How does a small helical protein cover a surface that is partly oily and partly charged? The target, a homeodomain-like domain-containing protein from Pseudonocardia, presents helices on which aliphatic side chains and tryptophan lie among arginines and acidic residues. A binder has to fit the nonpolar shapes while leaving each charge either water or a suitable partner.

Target sequence: MADGDESERVADLARLIARDPESLSDDELVRLISTWGDLRRSAPENLGRAIAVLYRRDRLSWPEIGRRTGVPAMTAHDWARRYLSPGEDEAR

The starting design is an 88-residue minibinder with three helices: SSDEDVEALLIALIIITARALEDLRADREPTEESVRVARRALRAYRELYRELKEESSPENEELVEGLEELLDAFERAIEKAKEKAEAQ

Modelled complex:
Amino acid sequence: MADGDESERVADLARLIARDPESLSDDELVRLISTWGDLRRSAPENLGRAIAVLYRRDRLSWPEIGRRTGVPAMTAHDWARRYLSPGEDEAR
Amino acid sequence: SSDEDVEALLIALIIITARALEDLRADREPTEESVRVARRALRAYRELYRELKEESSPENEELVEGLEELLDAFERAIEKAKEKAEAQ
Repeated sequence: MADGDESERVADLARLIARDPESLSDDELVRLISTWGDLRRSAPENLGRAIAVLYRRDRLSWPEIGRRTGVPAMTAHDWARRYLSPGEDEAR
Repeated sequence: SSDEDVEALLIALIIITARALEDLRADREPTEESVRVARRALRAYRELYRELKEESSPENEELVEGLEELLDAFERAIEKAKEKAEAQ
């Protein structure tokens, strides 16, 4: 059983956004708006989880994460914090 | 949980790149500095993309392909923004 529906939706979004919006059909525009709206609403959770993964595995500083992701360092830290253990959150 | 971690990072990078692309497309009066900042972001996003692609399993192929198309579109949008900045 492949539960890749979320991955397929995100991949579809990436391809739709990559195109010129004026080239999209009405149905494609509706999919773009709906999917992008859903992802924007869940972005703090999705990005926070992913930022925590990046922080743990690459041992990057918060400023380095900010430079690589484009998310301001303080925001990246705030979003990731809930997915880190207390020991992982020490910045020394 | 390496496959789940890679998938989460791919999804996050798509969201980040899509937002950056949307912001760039909406900017009616880009400057040389804003173009330089966008190029730096693209370079960082491509570096992370290469790491994730090397670690990806076949299950993430659609995400990898979508992200590649999105990064290429971001680069084209940067070129358009540069042209606008030079016309000013």

All structures and binding effects described here are computed predictions, and none has been measured. Each variant is made from the best design so far, and substitutions always refer to the binder.

## Variant 1: A18I

Problem: Might the A18I variant be expected to bind the target more poorly than the starting design?

Solution: No; it is predicted to bind better. In binder helix 1, Ala18 rests against the target's Ile17 and Trp36. Isoleucine keeps both partners and also reaches target Leu13, so the larger side chain probably fills a hydrophobic space that a methyl group leaves partly empty. A18I is carried forward.

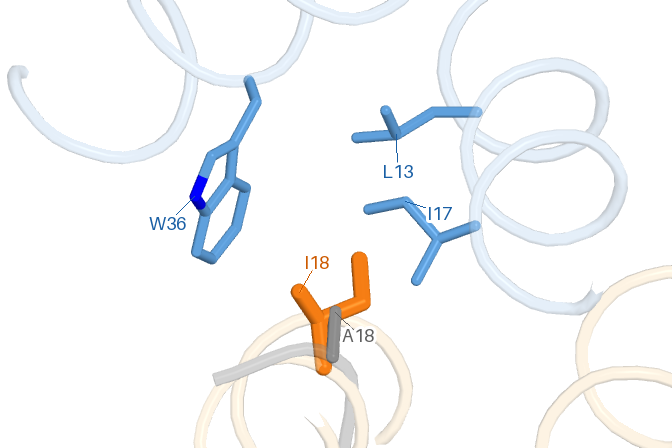
A18I, with the old side chain in gray, the new one in orange and target Leu13, Ile17 and Trp36 in blue. Dashes in these pictures mark polar contacts in a single prediction; some don't hold up in repeat predictions, and the text doesn't count them.

## Variant 2: E4R and I18M

Problem: How should the variant with E4R and I18M be ranked against the best design so far?

Solution: Far below it in predicted binding. In helix 1, Glu4 has no lasting partner, whereas Arg4 forms a salt bridge with target Asp3. Met18 meets the same target residues as Ile18, but elsewhere binder Tyr45 loses target Thr69 and binder Leu70 loses target Ile17. Flexible methionine may fit less snugly than isoleucine, though neither substitution is tested alone. Both are dropped.

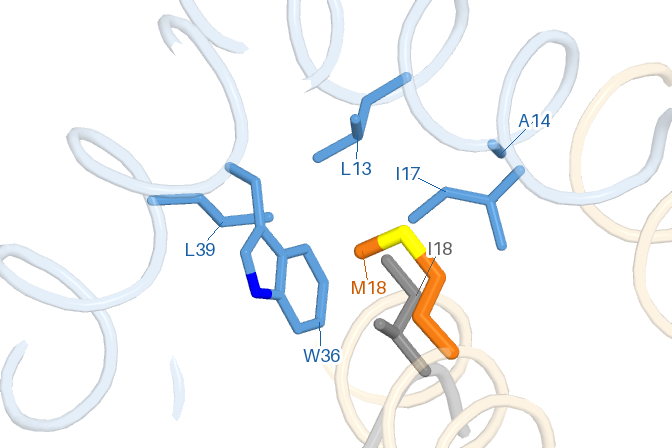
I18M beside target Leu13, Ala14, Ile17, Trp36 and Leu39.

## Variant 3: L70V

Problem: Does the L70V variant bind less well in the model than the best design so far?

Solution: Yes, weaker binding is predicted. Leu70 in binder helix 3 lies against target Ala14 and Ile17, while valine only grazes these and target Ala18. Valine is still nonpolar, but it appears too short to span the gap. Leu70 stays.

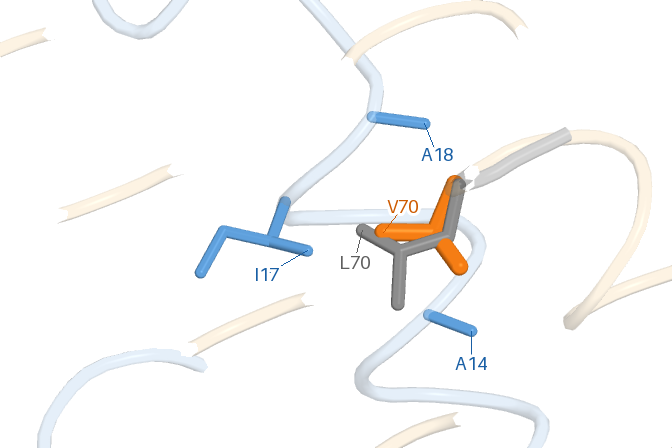
L70V facing target Ala14, Ile17 and Ala18.

## Variant 4: E47Y

Problem: Might the E47Y variant be expected to bind more poorly?

Solution: Yes, much poorer binding is expected. Neither glutamate nor tyrosine at this helix 2 position holds a lasting contact with the target. Binder Glu51 is no longer close to target Asp58, which should, if anything, ease repulsion. The contacts do not explain the loss, and Glu47 stays.

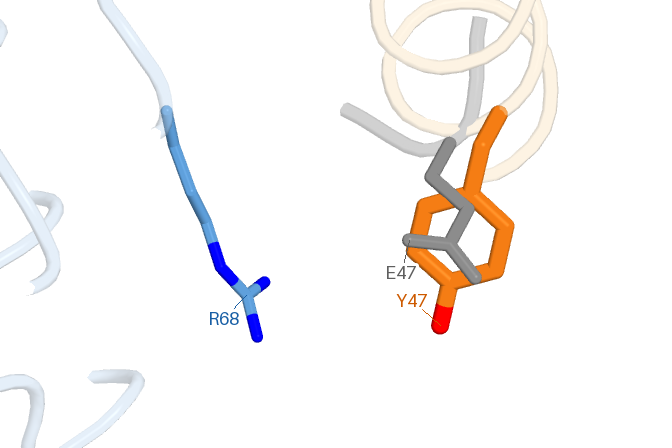
E47Y shown with target Arg68.

## Variant 5: E69I and L70N

Problem: Where should the variant with E69I and L70N rank against the best design so far?

Solution: Below it, by prediction. In helix 3, Ile69 leans on target Arg15 as Glu69 does. Asn70 stays against target Ala14 and hydrogen-bonds to its backbone, but lacks leucine's contact with target Ile17. The hydrogen bond may not repay the lost nonpolar packing, although E69I could also contribute. Neither is kept.

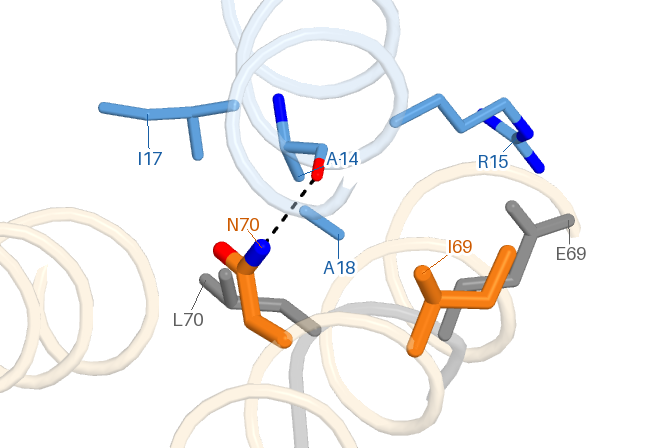
E69I and L70N with target Ala14, Arg15, Ile17 and Ala18.

## Variant 6: L63G

Problem: Is the L63G variant predicted to bind less well than the best design so far?

Solution: Yes, far less well. Leu63 in helix 3 covers target Ser7, Val10 and Ala11, and with glycine there the binder cannot be placed reliably on the target. Glycine removes the side chain and tends to destabilize helices, and either effect could be responsible. Leu63 remains.

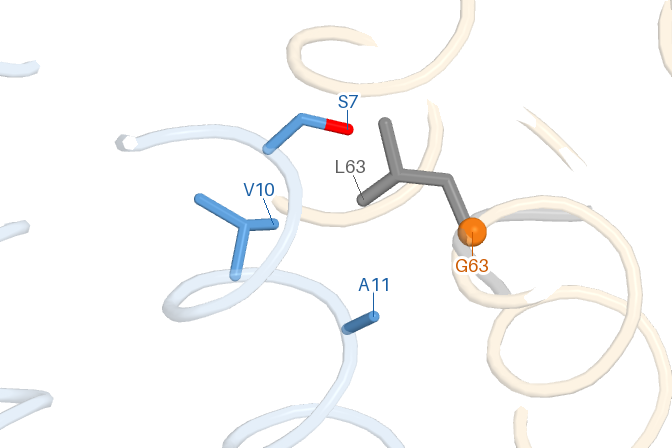
L63G opposite target Ser7, Val10 and Ala11.

## Variant 7: L9T

Problem: Might poorer binding be expected of the L9T variant?

Solution: Yes, the expected loss is large. From helix 1, Leu9 nestles among target Ala50, Val53, Leu54 and Arg57. Threonine merely brushes the first two, and binder Glu62 loses its salt bridge to target Arg15. A short, partly polar side chain seems unable to fill this mostly hydrophobic patch, so Leu9 is retained.

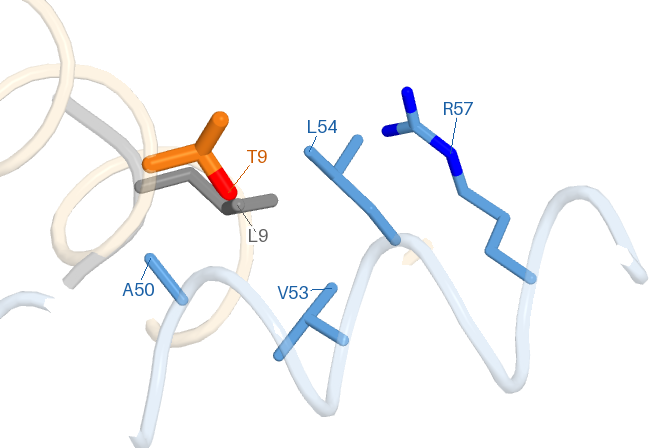
L9T among target Ala50, Val53, Leu54 and Arg57.

## Variant 8: E55Y

Problem: How should the E55Y variant be ranked against the best design so far?

Solution: Far below it in computed binding. Glu55 in helix 2 forms a salt bridge with target Arg57, whereas uncharged tyrosine finds no stable partner. Binder Leu9 also loses contact with target Val53, suggesting that the charge pair helps hold the neighboring hydrophobic patch together. Glu55 stays.

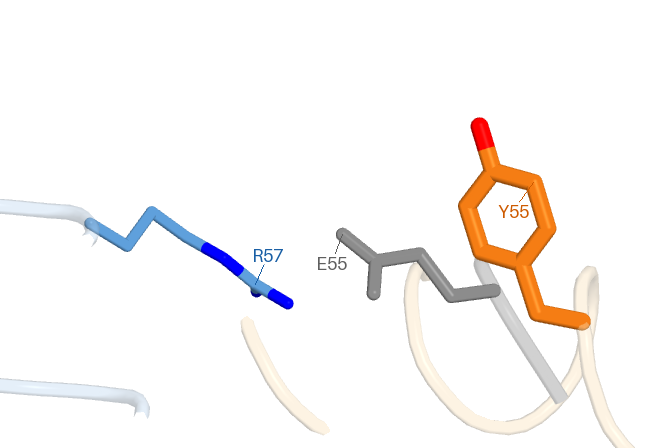
E55Y shown with target Arg57.

## Variant 9: I16N

Problem: Does the modelled I16N variant bind less well than the best design so far?

Solution: Yes, it is predicted to bind much less well. Ile16 in helix 1 sits against target Leu47 and Thr69, and asparagine maintains neither contact. Its polar amide is probably a poor match for the leucine, which offers no side-chain hydrogen bond in exchange for displaced water. Ile16 is kept.

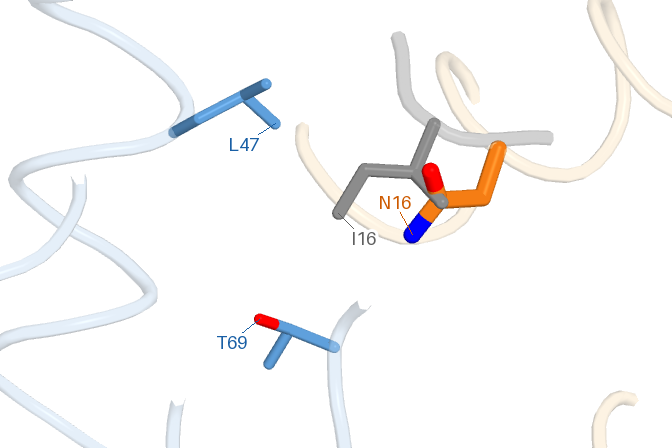
I16N with target Leu47 and Thr69.

## Variant 10: A44N

Problem: Might the A44N variant be expected to bind the target more poorly?

Solution: No; better binding is expected. Ala44 in helix 2 rests on target Arg68, while asparagine makes only glancing contact with target Arg67 and Arg68. An amide may suit this polar edge of the site, but such light contacts do not clearly explain the gain. A44N is carried forward alongside A18I.

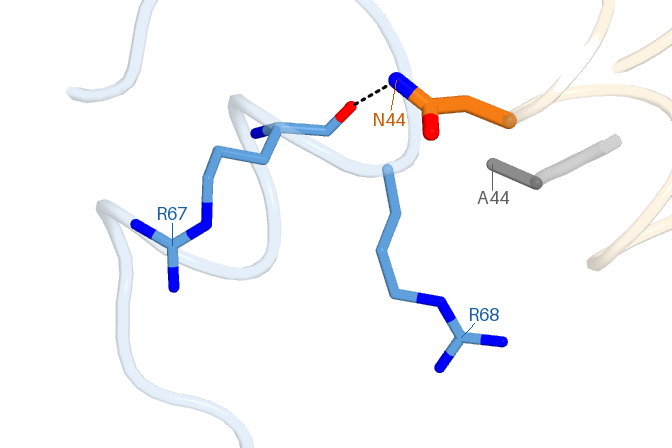
A44N beside target Arg67 and Arg68.

## Variant 11: I15V

Problem: Where does the I15V variant rank against the best design so far?

Solution: Far below it in predicted binding. Ile15 in helix 1 contacts target Leu39, Ala43, Asn46 and Leu47. Valine keeps only the last of these and meets target Trp36 instead, while binder Glu22 stops packing against that tryptophan. So large an effect from removing one carbon suggests a closely fitted pocket. Ile15 remains.

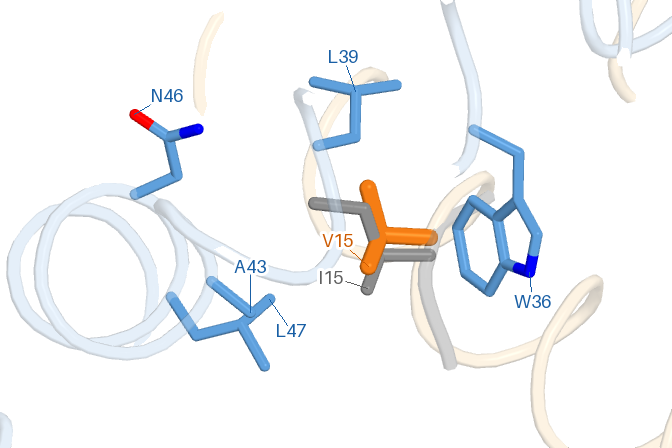
I15V among target Trp36, Leu39, Ala43, Asn46 and Leu47.

## Variant 12: G66A

Problem: Is the G66A variant predicted to bind less well than the best design so far?

Solution: No, about as well. Gly66 in helix 3 skims target Ala11, Ala14 and Arg15. Alanine settles against target Ala11 and Arg15, and binder Leu70 gains contact with target Ala18. There seems to be room for a methyl group, but the added contact brings no clear benefit, so Gly66 stays.

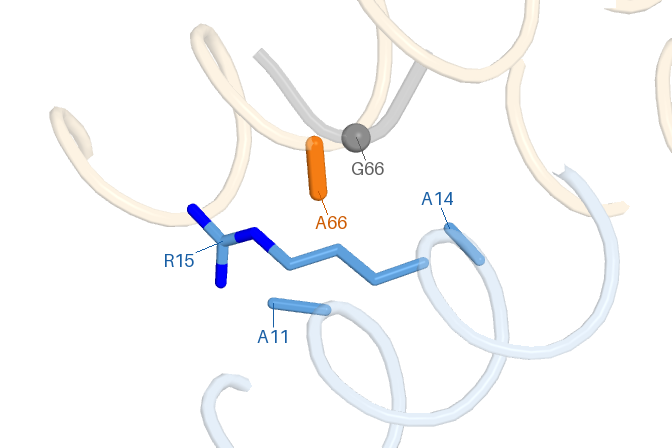
G66A facing target Ala11, Ala14 and Arg15.

## Variant 13: A8L and I11P

Problem: Might the variant with A8L and I11P be expected to bind more poorly?

Solution: Yes, poorer binding is expected. In helix 1, Ala8 lightly touches target Ala50, and leucine adds equally faint contact with target Arg49 and Val53. Pro11 loosens the hold that Ile11 has on target Val10. Proline also lacks the backbone NH that a helix uses for hydrogen bonding, making it the likelier cause, though the pair leaves this unproven. Both are discarded.

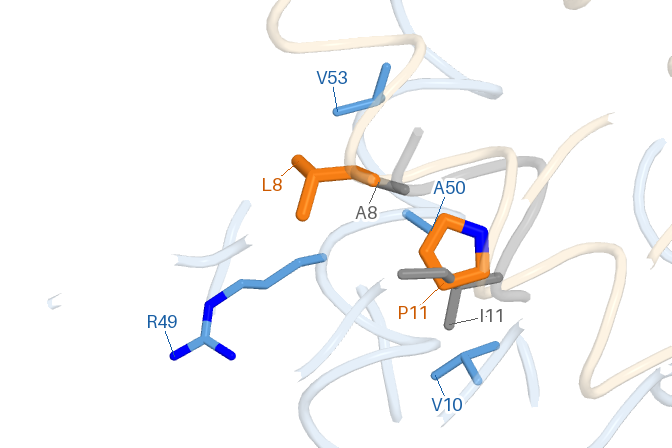
A8L and I11P with target Val10, Arg49, Ala50 and Val53.

## Variant 14: L9H

Problem: How should the L9H variant be ranked against the best design so far?

Solution: Far below it, by prediction. Binder Leu9 lies against target Ala50, Val53 and Leu54, while the histidine variant yields no trustworthy arrangement of the complex. Taken with L9T, this suggests that the patch needs leucine's shape and nonpolar character, which a flat, polar ring cannot supply. Leu9 stays.

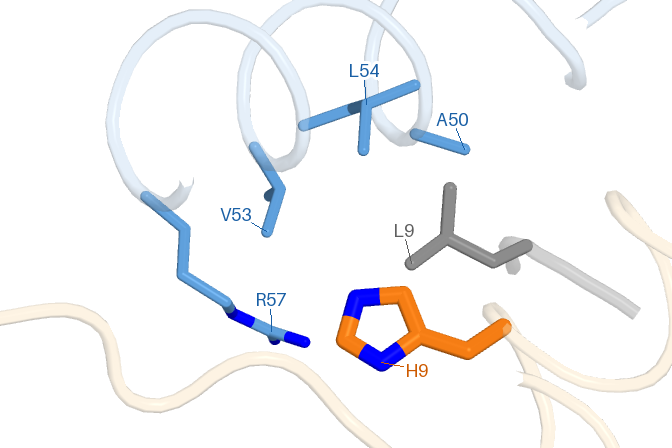
L9H with target Ala50, Val53, Leu54 and Arg57.

## Variant 15: E55L and L63E

Problem: Does the variant with E55L and L63E bind less well in the model?

Solution: Yes, much weaker binding is predicted. Binder Glu55 normally pairs with target Arg57, and binder Leu63 covers target Ser7, Val10 and Ala11. The variant's placement is too uncertain to reveal new contacts. Removing a matched charge and putting a charge on a largely nonpolar surface could each do harm, but their shares are unknown. Neither substitution is kept.

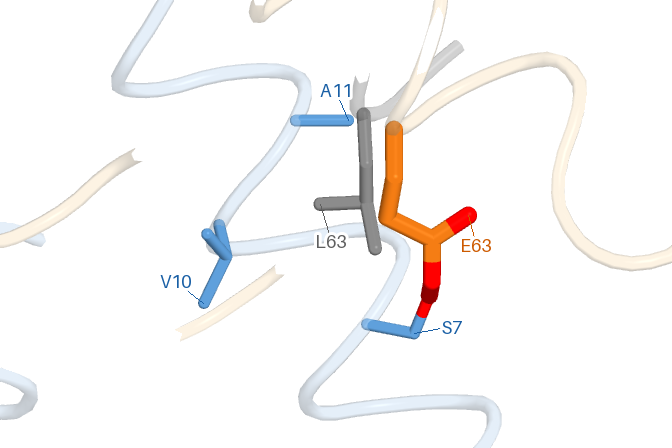
L63E opposite target Ser7, Val10 and Ala11.

## Variant 16: E7R and A8I

Problem: Might poorer binding be expected of the variant with E7R and A8I?

Solution: No; it is predicted to bind better. In helix 1, Glu7 hydrogen-bonds to target Ser7, whereas Arg7 forms salt bridges with target Asp3 and Glu6. Ile8 presses against target Arg49 and Ala50, where alanine only brushes the latter. Charge pairing, fuller packing or both may explain the gain, even though binder Glu4 now lies near the similarly charged target Asp3. Both substitutions are carried forward.

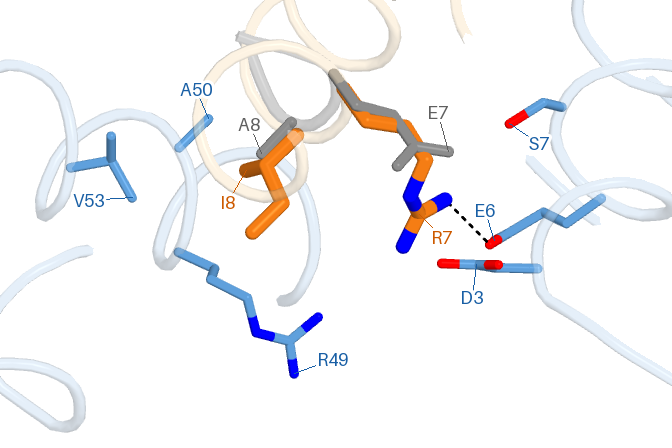
E7R and A8I with target Asp3, Glu6, Ser7, Arg49, Ala50 and Val53.

## Variant 17: E22L

Problem: Where should the E22L variant rank against the best design so far?

Solution: About level with it in predicted binding. Glu22 in helix 1 both lies against target Trp36 and hydrogen-bonds to it. Leucine keeps only the packing, while binder Arg25 gains contact with target Pro21 and a hydrogen bond to the backbone of target Arg19. These changes may offset each other. Glu22 is retained.

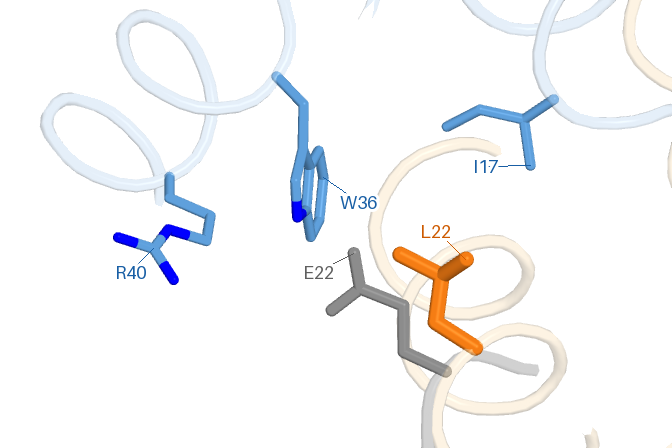
E22L beside target Ile17, Trp36 and Arg40.

## Variant 18: E65D

Problem: Is the E65D variant computed to bind less well than the best design so far?

Solution: No, about equally well. Neither Glu65 nor Asp65 in binder helix 3 engages the target consistently. Shortening the side chain while preserving its charge probably leaves the interface undisturbed. Glu65 stays.

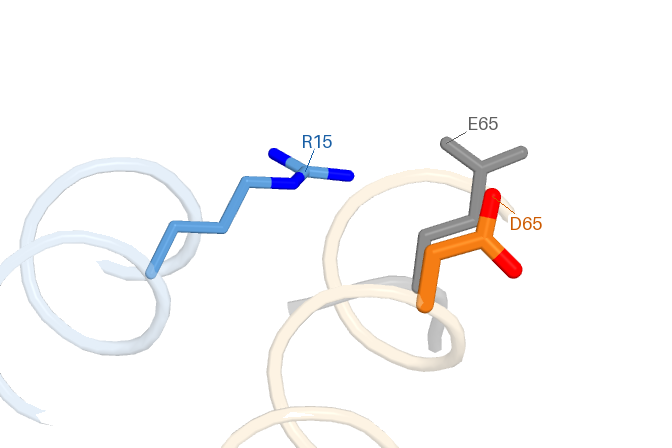
E65D shown with target Arg15.

## Variant 19: I18E and L70M

Problem: Might the variant with I18E and L70M be expected to bind more poorly?

Solution: Yes, far poorer binding is expected. Binder Glu18 gains a hydrogen bond to target Trp36 and a salt bridge with target Arg40, but gives up isoleucine's contact with target Leu13. Binder Met70 keeps target Ala14 and loses target Ile17. The tryptophan also loses its packing with binder Arg19 and its hydrogen bond with binder Glu22. The new polar bonds apparently cannot compensate, though the blame cannot be assigned to either substitution alone. Both are dropped.

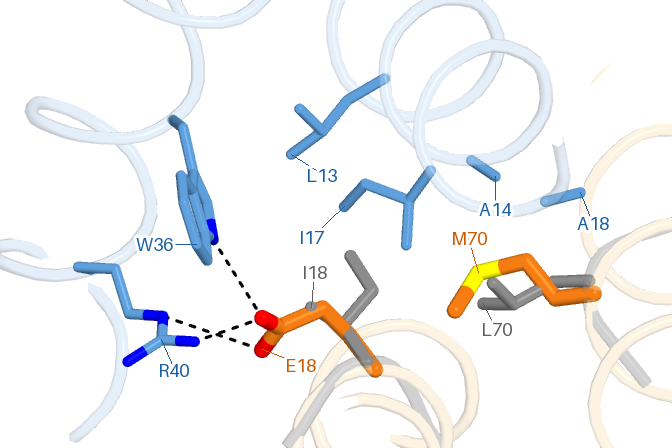
I18E and L70M with target Leu13, Ala14, Ile17, Ala18, Trp36 and Arg40.

## The final design

The best design overall is variant 16, which carries E7R, A8I, A18I and A44N. It is predicted to bind far better than the starting design, and its interface is modelled with confidence.

Final sequence: SSDEDVRILLIALIIITIRALEDLRADREPTEESVRVARRALRNYRELYRELKEESSPENEELVEGLEELLDAFERAIEKAKEKAEAQ

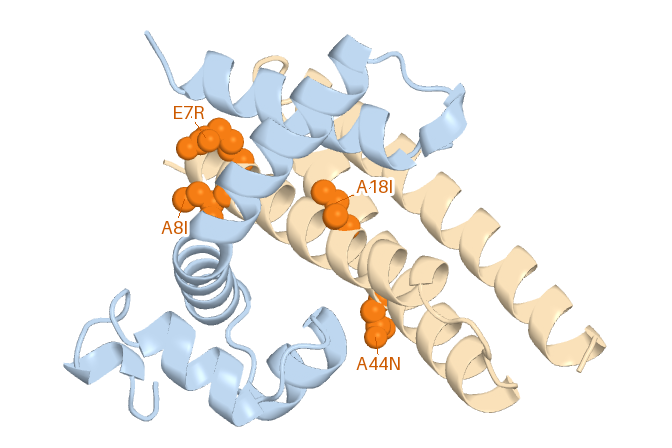
The whole final complex, with the target in pale blue, the binder in pale orange and the side chains that differ from the start as orange spheres.

## What this target wants from a binder

The predictions favor a closely fitted aliphatic face. On binder helix 1, Leu9 covers the patch around target Val53, Ile15 and Ile16 meet target Leu47, and Ile18 reaches target Leu13, Ile17 and Trp36. On binder helix 3, Leu63 and Leu70 cover the target helix from Ser7 to Ile17.

Around this face, they favor matched polar groups. Binder Glu55 pairs with target Arg57, and binder Asn44 hydrogen-bonds to the backbone of target Arg67 in the final model. Binder Arg7 and Ile8 are favored as a pair, the first meeting target Asp3 and Glu6 and the second target Arg49 and Ala50.

The predictions argue against shortening the central hydrophobic side chains, making them polar or removing the charge at binder position 55, and probably against proline within helix 1. Binder positions 22, 65 and 66 tolerate the substitutions tried, but E47Y warns that a position without a lasting contact can still matter. A new hydrogen bond or salt bridge is no assurance of better predicted binding when hydrophobic packing is lost along the way.